The target is a toxin of the MqsR family, part of a type II toxin-antitoxin system from an unclassified Variovorax. Its site combines helical surfaces, a strand, and loops bearing charged side chains. The binder is an antibody Fv. Every structure and binding effect here is a computer prediction, not a measurement.

Target sequence: MLRLGRISFKPDDSAMEKSKPRWSLSVVRALAVEGRWAVSHSALAGAARLGLDAAGLLRLVMALGSADFHRSMNRAADRRSWQDVYRTAGATGCVELKLSAQAELLIASCQACRP

Starting Fv: VH: QVQLPESGPRLVKPSETLSLTCSVSGESVSNRNHFWTWIRQHPGKGLEWIGNILRRGKTRYSPSLKTRLTISIDTSKNQFYLRLNSATAADTAVYYCARFDFYDESGNYIRGGMDVWGQGTTVTVSS VL: DIVMTQSPLSLPVTPGEPASISCRSSQSLGPWVRVQGVDWYLQKPGQSPQLLIYLDSTRFSGVPDRFSGSGSGTYFTLKISRVEAEDVGVYYCMQLSRGLLTFGQGTKVEIK

Structure prediction before any mutation:
């Protein structure tokens, strides 16, 4: 069978990356101003370990610049689970944030940067 | 000193359009650091948000009023407006306009609150 | 929809005594938390509402430090350390979430 020649999509890929953000920071900020944002429980827990509550986490996101962009990645093979990853300076060092902004600003992860 | 007087007809007949004006003084209505809000209070009841107009004219409406509601802005007159179609007695209330603060003059996100309110205007919907 | 539930709805006080008002935000069950912080407003008799506290605990300019706010998760509290006669009126909590502003029902504070 000729199915072996089709490699444009592999269901077992764990992630895909892009070198530019999926959503602009202007969209991110607009959603935040409108109160259209949410935080995962894991991101809240990660923020708390860094001394941030949800309001502090949002302030960190609102202060992001384009230079803070690290990568865009797809968490699943469905190609609809994109997240933009940012790395920025926090009070205790480098902070890594994962977010999406399709219908709402969703802050999925907040943790210390890994080496 | 920023002030937000409300004005408009005090008596509206059922089925007609309730129309109010908020006149902004002391700053430009096109100021990007704020958005402009309508709130009402029925007799003996609490505060109810109606809607607001955001930067560049984008609006948000209370779901319960959305189908009858229009909020608009006129930068040349420094005013924003409320229109509520098909008025009923249930629309009798004191109507307030208010300013909602978002950014300081340095561009920092402050997420203030409704820091300036109009004096309120009573509108009665009755035959 | 988000509902803000205040308690108590009526609060008779004696001047000089402390007062406490609570506000609870409903939230959807699920993996996401949508709490942005709560504002507190006072409407004195015959007046427009005025801002007291925003983002749970930040006092608005000119608000006396006998007013304090706190909150965690979906539960928020306004405290008045020593009530004065001028503090009578109806207190409202408010939340901005999902592009919507939602007020609590109000708490009427009055002198006994």
């Amino acid at each position: 069978m000729l199915r072996l020649g089709r490699i444009s999509f592999k269901p077992d890929d764990s992630a895909m990356e892009k070198s530019k953000p999926r959503w602009s920071l202007s969209v991110v900020r607009a959603l935040a101003v409108e109160g259209r944002w949410a935080v995962s429980h894991s991101a809240l827990a990660g923020a708390a370990r860094l001394g941030l509550d949800a309001a502090g986490l949002l302030r960190l996101v609102m202060a992001l610049g384009s230079a803070d962009f690290h990568r865009s990645m797809n968490r699943a093979a469905d190609r609809r689970s994109w997240q933009d990853v940012y790395r920025t300076a926090g009070a205790t060092g480098c902070v890594e944030l994962k977010l999406s902004a399709q219908a709402e600003l969703l802050i999925a992860s907040c943790q210390a940067c890994r080496p | 000193q920023v002030q937000l007087p409300e004005s408009g007809p005090r008596l509206v007949k059922p089925s007609e359009t309730l129309s109010l004006t908020c006149s902004v003084s002391g700053e430009s209505v096109s100021n990007r650091n704020h958005f402009w809000t309508w709130i009402r209070q029925h007799p003996g009841k609490g505060l109810e948000w109606i809607g607001n107009i955001l930067r560049r004219g984008k609006t948000r409406y209370s779901p319960s009023l959305k189908t009858r509601l229009t909020i608009s802005i006129d930068t040349s007159k420094n005013q924003f407006y409320l229109r509520l179609n098909s008025a009923t007695a249930a629309d009798t209330a004191v109507y307030y306009c208010a300013r909602f603060d978002f950014y300081d003059e340095s561009g920092n996100y402050i997420r203030g609150g409704m820091d300036v309110w109009g004096q309120g205007t009573t509108v009665t919907v009755s035959s | 929809d988000i509902v803000m539930t205040q308690s108590p709805l009526s609060l008779p006080v004696t001047p000089g005594e402390p007062a406490s008002i609570s506000c609870r935000s409903s939230q959807s069950l699920g993996p996401w938390v949508r709490v942005q912080g709560v504002d507190w407003y006072l409407q004195k008799p015959g007046q427009s509402p005025q801002l007291l506290i925003y983002l749970d605990s930040t006092r608005f300019s000119g608000v006396p430090d006998r007013f304090s706010g706190s909150g965690s998760g979906t539960y928020f509290t306004l405290k008045i350390s020593r009530v004065e006669a001028e503090d009578v009126g109806v207190y409202y909590c408010m939340q901005l979430s999902r592009g919507l502003l939602t007020f609590g029902q109000g708490t009427k504070v009055e002198i006994k």

Numbering runs sequentially along each chain. Binder residues are marked heavy or light, and unmarked residues belong to the target. Each round edits the parent, meaning the best design so far.

What's the binding verdict on heavy N108S with light W32F? Unfavorable: much weaker predicted binding. In the parent, heavy N108 makes no lasting contact, while light W32 in CDR-L1 lies against A38, V39, S40, L106 and A108. The variant cannot be placed reliably on the target. Phenylalanine's smaller ring may cover this strand surface less well.

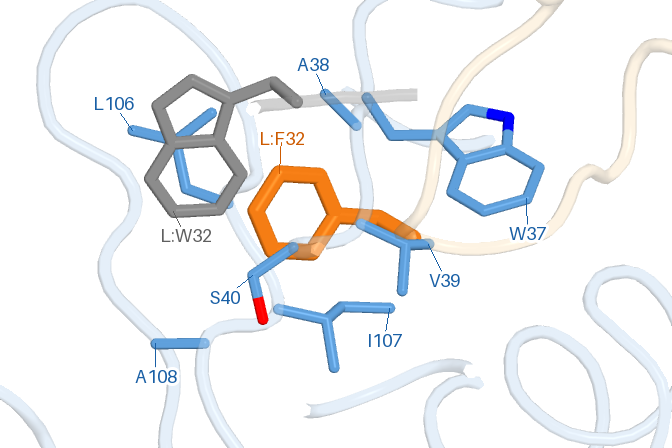
Light W32F, overlaid on the parent's pose near A38, V39, S40 and L106, with the old side chain gray, the new one orange and target residues blue. Dashes in these pictures mark polar contacts in a single prediction; a bond that most other predictions lack is treated as absent in the text.

Is the variant with heavy Y103I, light R98E and light G99L a stronger binder? No, it is predicted to be far weaker, and its position is uncertain. Heavy Y103 in CDR-H3 rests on V33 and M62. In CDR-L3, light R98 and light G99 form backbone hydrogen bonds with G35 and E34, respectively. Replacing glycine could distort that pairing, and a new acid may be unwelcome near E34.

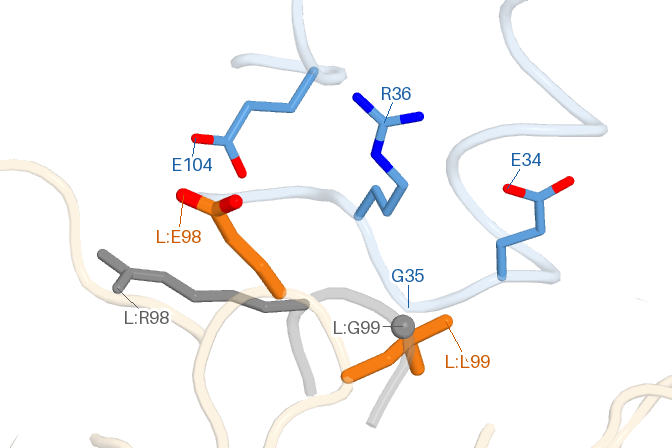
Light R98E and light G99L beside E34, G35, R36 and E104.

Would heavy L54D with light V33L outcompete the parent for the target? No, it would be expected to lose, and no dependable pose emerges. Heavy L54 in CDR-H2 has no consistent contact, but light V33 pairs its backbone with V39 and nestles against H41 and L44. Valine favors an extended backbone, so leucine may fit this pairing less well, though the added aspartate could also be responsible.

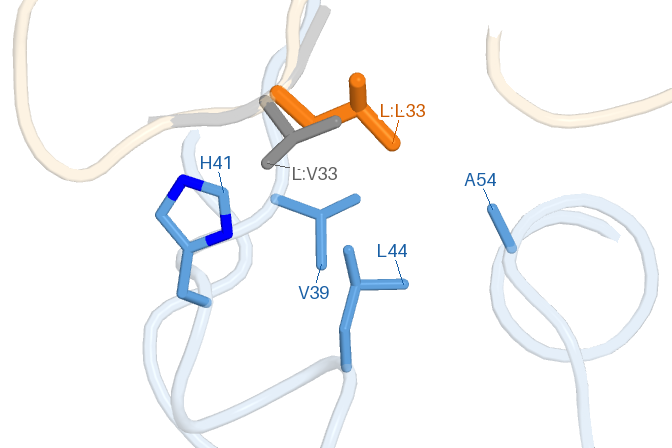
Light V33L near V39, H41, L44 and A54.

True or false: light W32L with light R34S would favor binding. False; the pair is predicted to disfavor it strongly, leaving no clear binding mode. Leucine lacks the broad face that light W32 presents to the strands, and serine cannot reproduce the salt bridge from light R34 to E104. Either loss could undermine CDR-L1's hold.

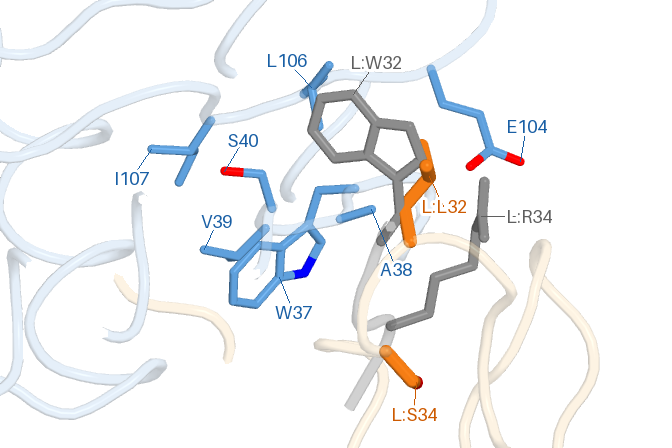
Light W32L and light R34S near A38, V39, S40, E104 and L106.

How does binding fare with light G30K and light Q36R? Unfavorably: it is modelled as much weaker, with no trustworthy placement. The parent's light G30 hydrogen-bonds to H41 through its backbone, and light Q36 leans on G35 and W37. Two long, positive side chains may crowd these close approaches, and the target already has R36 nearby.

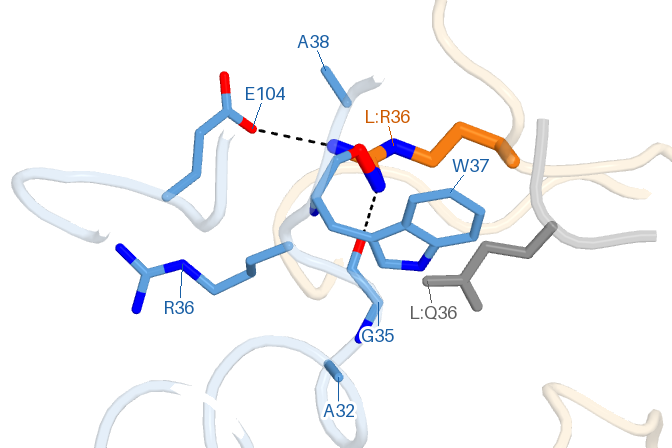
Light Q36R beside G35, R36 and W37.

Do light P31F and light R98I make a stronger binder? No, a far weaker one is predicted, without a settled pose. Light P31 only grazes V39, S40 and H41, while light R98 bonds to the backbone of G35. A bulky ring may not fit the first position, or branched isoleucine may disturb the backbone at the second.

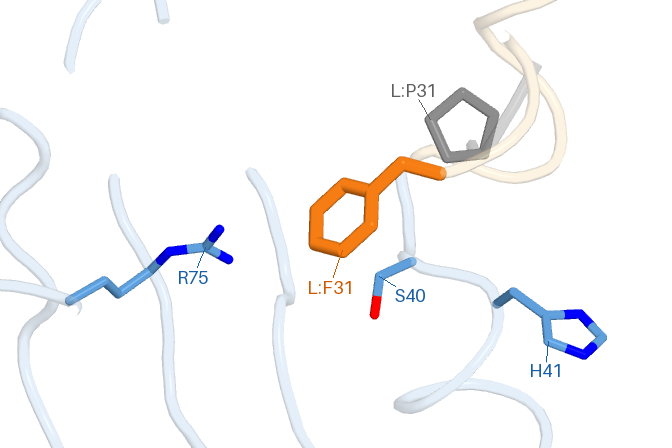
Light P31F near S40, H41 and R75.

Would heavy R60G with heavy Y109I beat the parent to the target? No, it is expected to lose badly, and its placement is unresolved. Heavy R60 in CDR-H2 forms a salt bridge with E34, albeit near the like charge of R36. Heavy Y109 in CDR-H3 covers V33, L58 and M62. Glycine gives up the bridge, and isoleucine probably spans less of that hydrophobic patch.

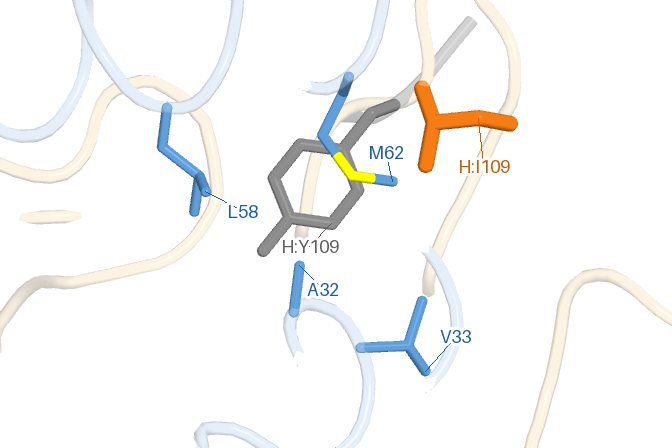
Heavy Y109I, overlaid on the parent's pose near V33, L58 and M62.

True or false: heavy F102Y with light G30R would favor binding. False; predicted binding falls sharply, and no reliable pose remains. Heavy F102 sits on V33, and tyrosine adds a hydroxyl by that nonpolar contact. Light G30, the backbone partner of H41, again gains a long positive side chain. Two setbacks suggest it needs to stay small, though neither tests it alone.

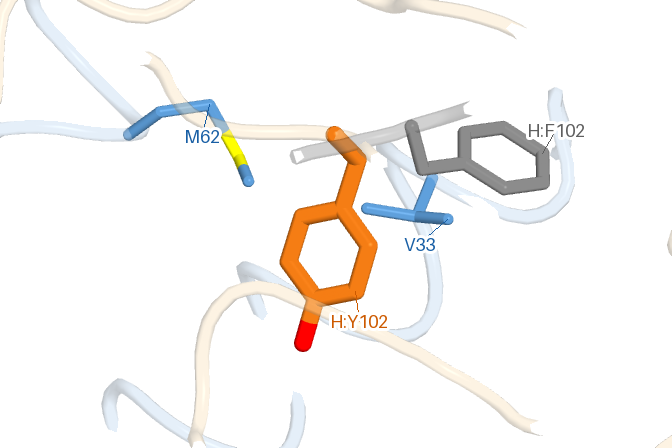
Heavy F102Y near V33 and M62.

What's the verdict on heavy R60Y, light P31E and light T58D? Favorable: much stronger predicted binding. Heavy Y60 trades the salt bridge for a hydrogen bond to E34 and lies against both E34 and R36, plausibly relieving repulsion from R36. Light E31 makes a backbone hydrogen bond with H41, which proline only brushed. In CDR-L2, light D58 forms a salt bridge with R59 where threonine had no regular partner, and light L55 now meets A55. The credit cannot be divided, and all three edits pass into the new parent.

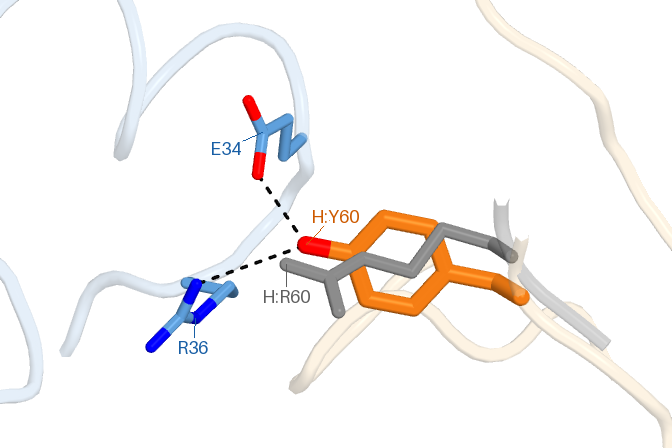
Heavy R60Y beside E34 and R36.

Is the variant with heavy Y60N, heavy Y103L and heavy Y109W a stronger binder? No, it is computed to be much weaker and has no convincing pose. Asparagine may be too short to replace heavy Y60 against E34 and R36. The other edits alter both tyrosines over V33 and M62, so keeping them hydrophobic does not guarantee a fit.

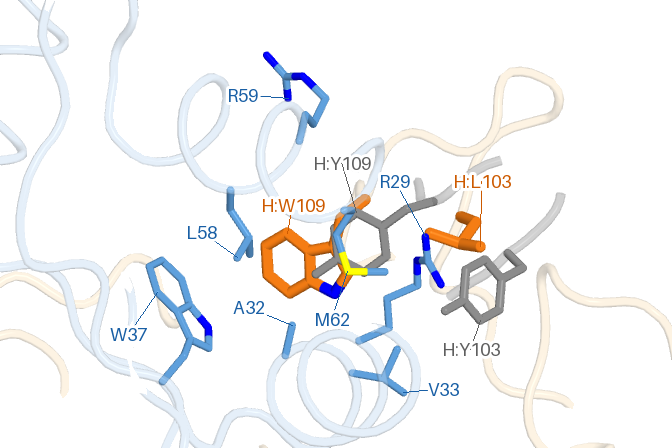
Heavy Y109W and heavy Y103L near R29, V33, L58 and M62.

Would heavy Y103K, heavy Y109L and light R34W together outcompete the parent? No, they are predicted to fall far behind, with the binding geometry in doubt. The two rings over V33 and M62 give way to a charge and a smaller side chain. Light R34, which touches A38 and pairs with E104, loses its charge. Both changes of character could be costly.

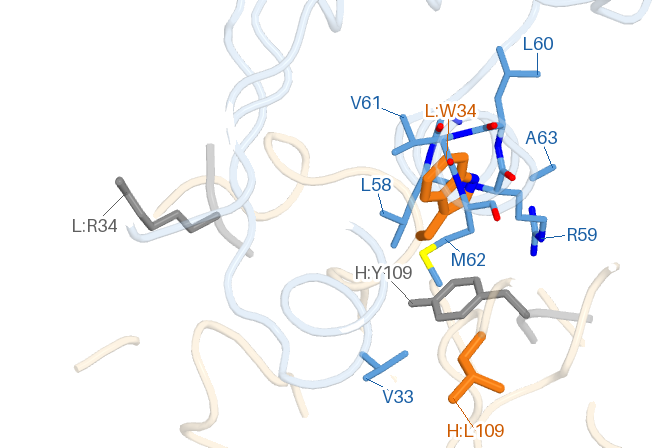
Heavy Y109L and light R34W, overlaid on the parent's pose, with V33, L58, R59 and M62.

True or false: heavy Y109L, light R34W and light D58T would favor binding. False; modelled binding is far poorer, and the variant cannot be positioned with confidence. Heavy Y103 is intact this time, but heavy Y109 still loses its ring, and the salt bridges to E104 and R59 both lose their binder charge. Sparing heavy Y103 is apparently not enough.

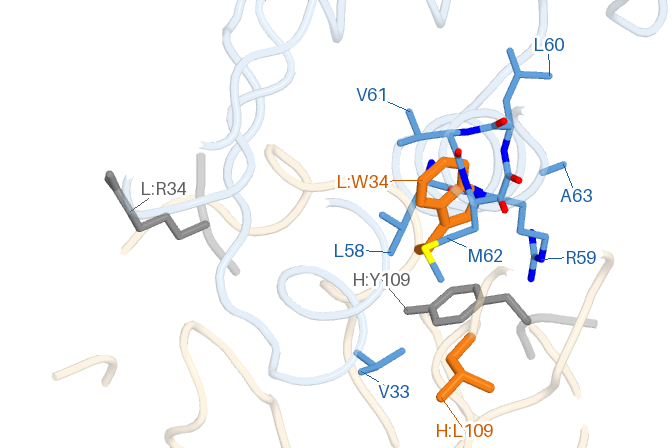
Heavy Y109L and light R34W, overlaid on the parent's pose, with V33, L58 and M62.

What's the binding verdict on light G37P with light D56N? Favorable: stronger predicted binding. Neither original residue holds a contact. Light P37 now rests on A55 and may stiffen CDR-L1, while light N56 in CDR-L2 just reaches D53 and A55. Removing a negative charge near D53 plausibly helps. Light V35 gains L44, although heavy Y103 leaves M62 and light L55 leaves A55. Both edits join the parent.

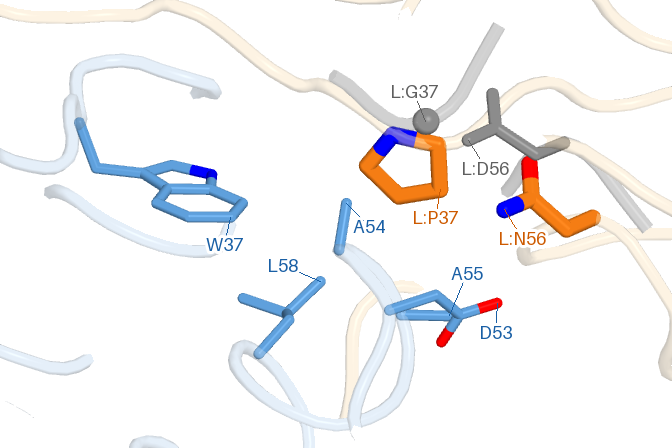
Light G37P and light D56N near D53, A54 and A55.

Do heavy E105S, heavy Y109L and light W32F give a stronger binder? No, a much weaker one is predicted. Heavy position 105 has no lasting contact either way. Heavy Y109 covers R29, V33 and M62 in the parent, whereas leucine merely skims R59. Light F32 keeps A38, V39, S40 and L106 but misses A108, and light V33 loses L44. Thinner packing on both patches probably explains the drop.

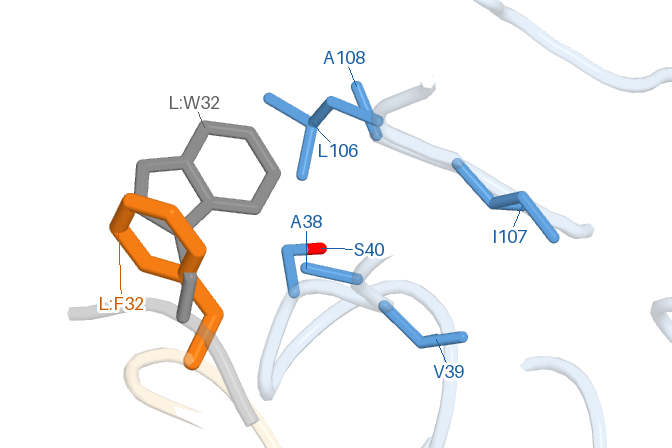
Light W32F near A38, V39, S40, L106 and A108.

Would heavy F102H with heavy G112I outcompete the parent? Yes, the prediction is that it would. Heavy H102 lies on V33 as phenylalanine did, and heavy I112, like the glycine before it, holds no target contact. A salt bridge that the parent makes between light R98 and E104 disappears. The contacts do not explain the gain. Both edits are kept.

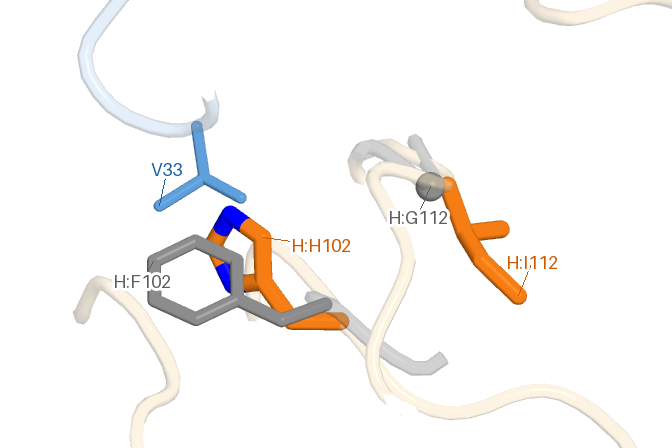
Heavy F102H and heavy G112I, with V33 of the target.

This last variant is the best overall, with a confidently modelled interface and far stronger predicted binding than the start. It carries heavy R60Y, F102H and G112I, and light P31E, G37P, D56N and T58D.

Final Fv: VH: QVQLPESGPRLVKPSETLSLTCSVSGESVSNRNHFWTWIRQHPGKGLEWIGNILRRGKTYYSPSLKTRLTISIDTSKNQFYLRLNSATAADTAVYYCARFDHYDESGNYIRIGMDVWGQGTTVTVSS VL: DIVMTQSPLSLPVTPGEPASISCRSSQSLGEWVRVQPVDWYLQKPGQSPQLLIYLNSDRFSGVPDRFSGSGSGTYFTLKISRVEAEDVGVYYCMQLSRGLLTFGQGTKVEIK

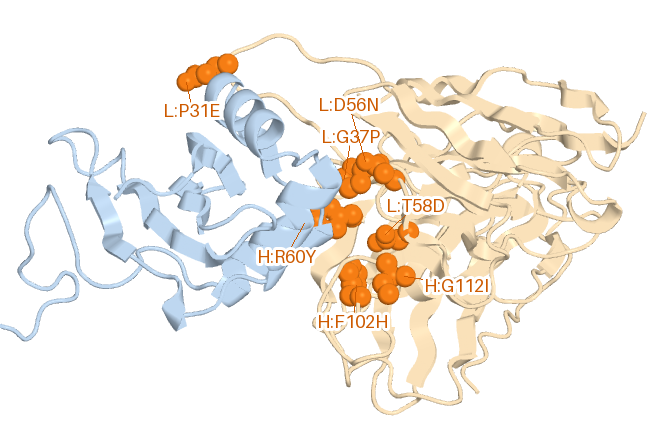
The final complex, with the target pale blue, the binder pale orange and side chains that differ from the start as orange spheres.

For this target, the predictions favor large aromatics on two patches: tryptophan at light 32 over the strands around A38 and L106, and tyrosine at heavy 109 over V33 and M62. They favor compact glycine at light 30 and 99 and valine at light 33, whose backbones bond to H41, E34 and V39, respectively. Proline at light 37 suits A55, and histidine at heavy 102 suits V33.

Around these, the predictions favor matched polar partners: lysine at heavy 58 and tyrosine at heavy 60 for E34, arginine at light 34 for E104, aspartate at light 58 for R59, and neutral asparagine at light 56 for D53. They argue against replacing the two anchoring aromatics, adding bulk at those glycines, or removing the charges facing E104 and R59. Because every round combines edits, each preference for a single position remains an inference.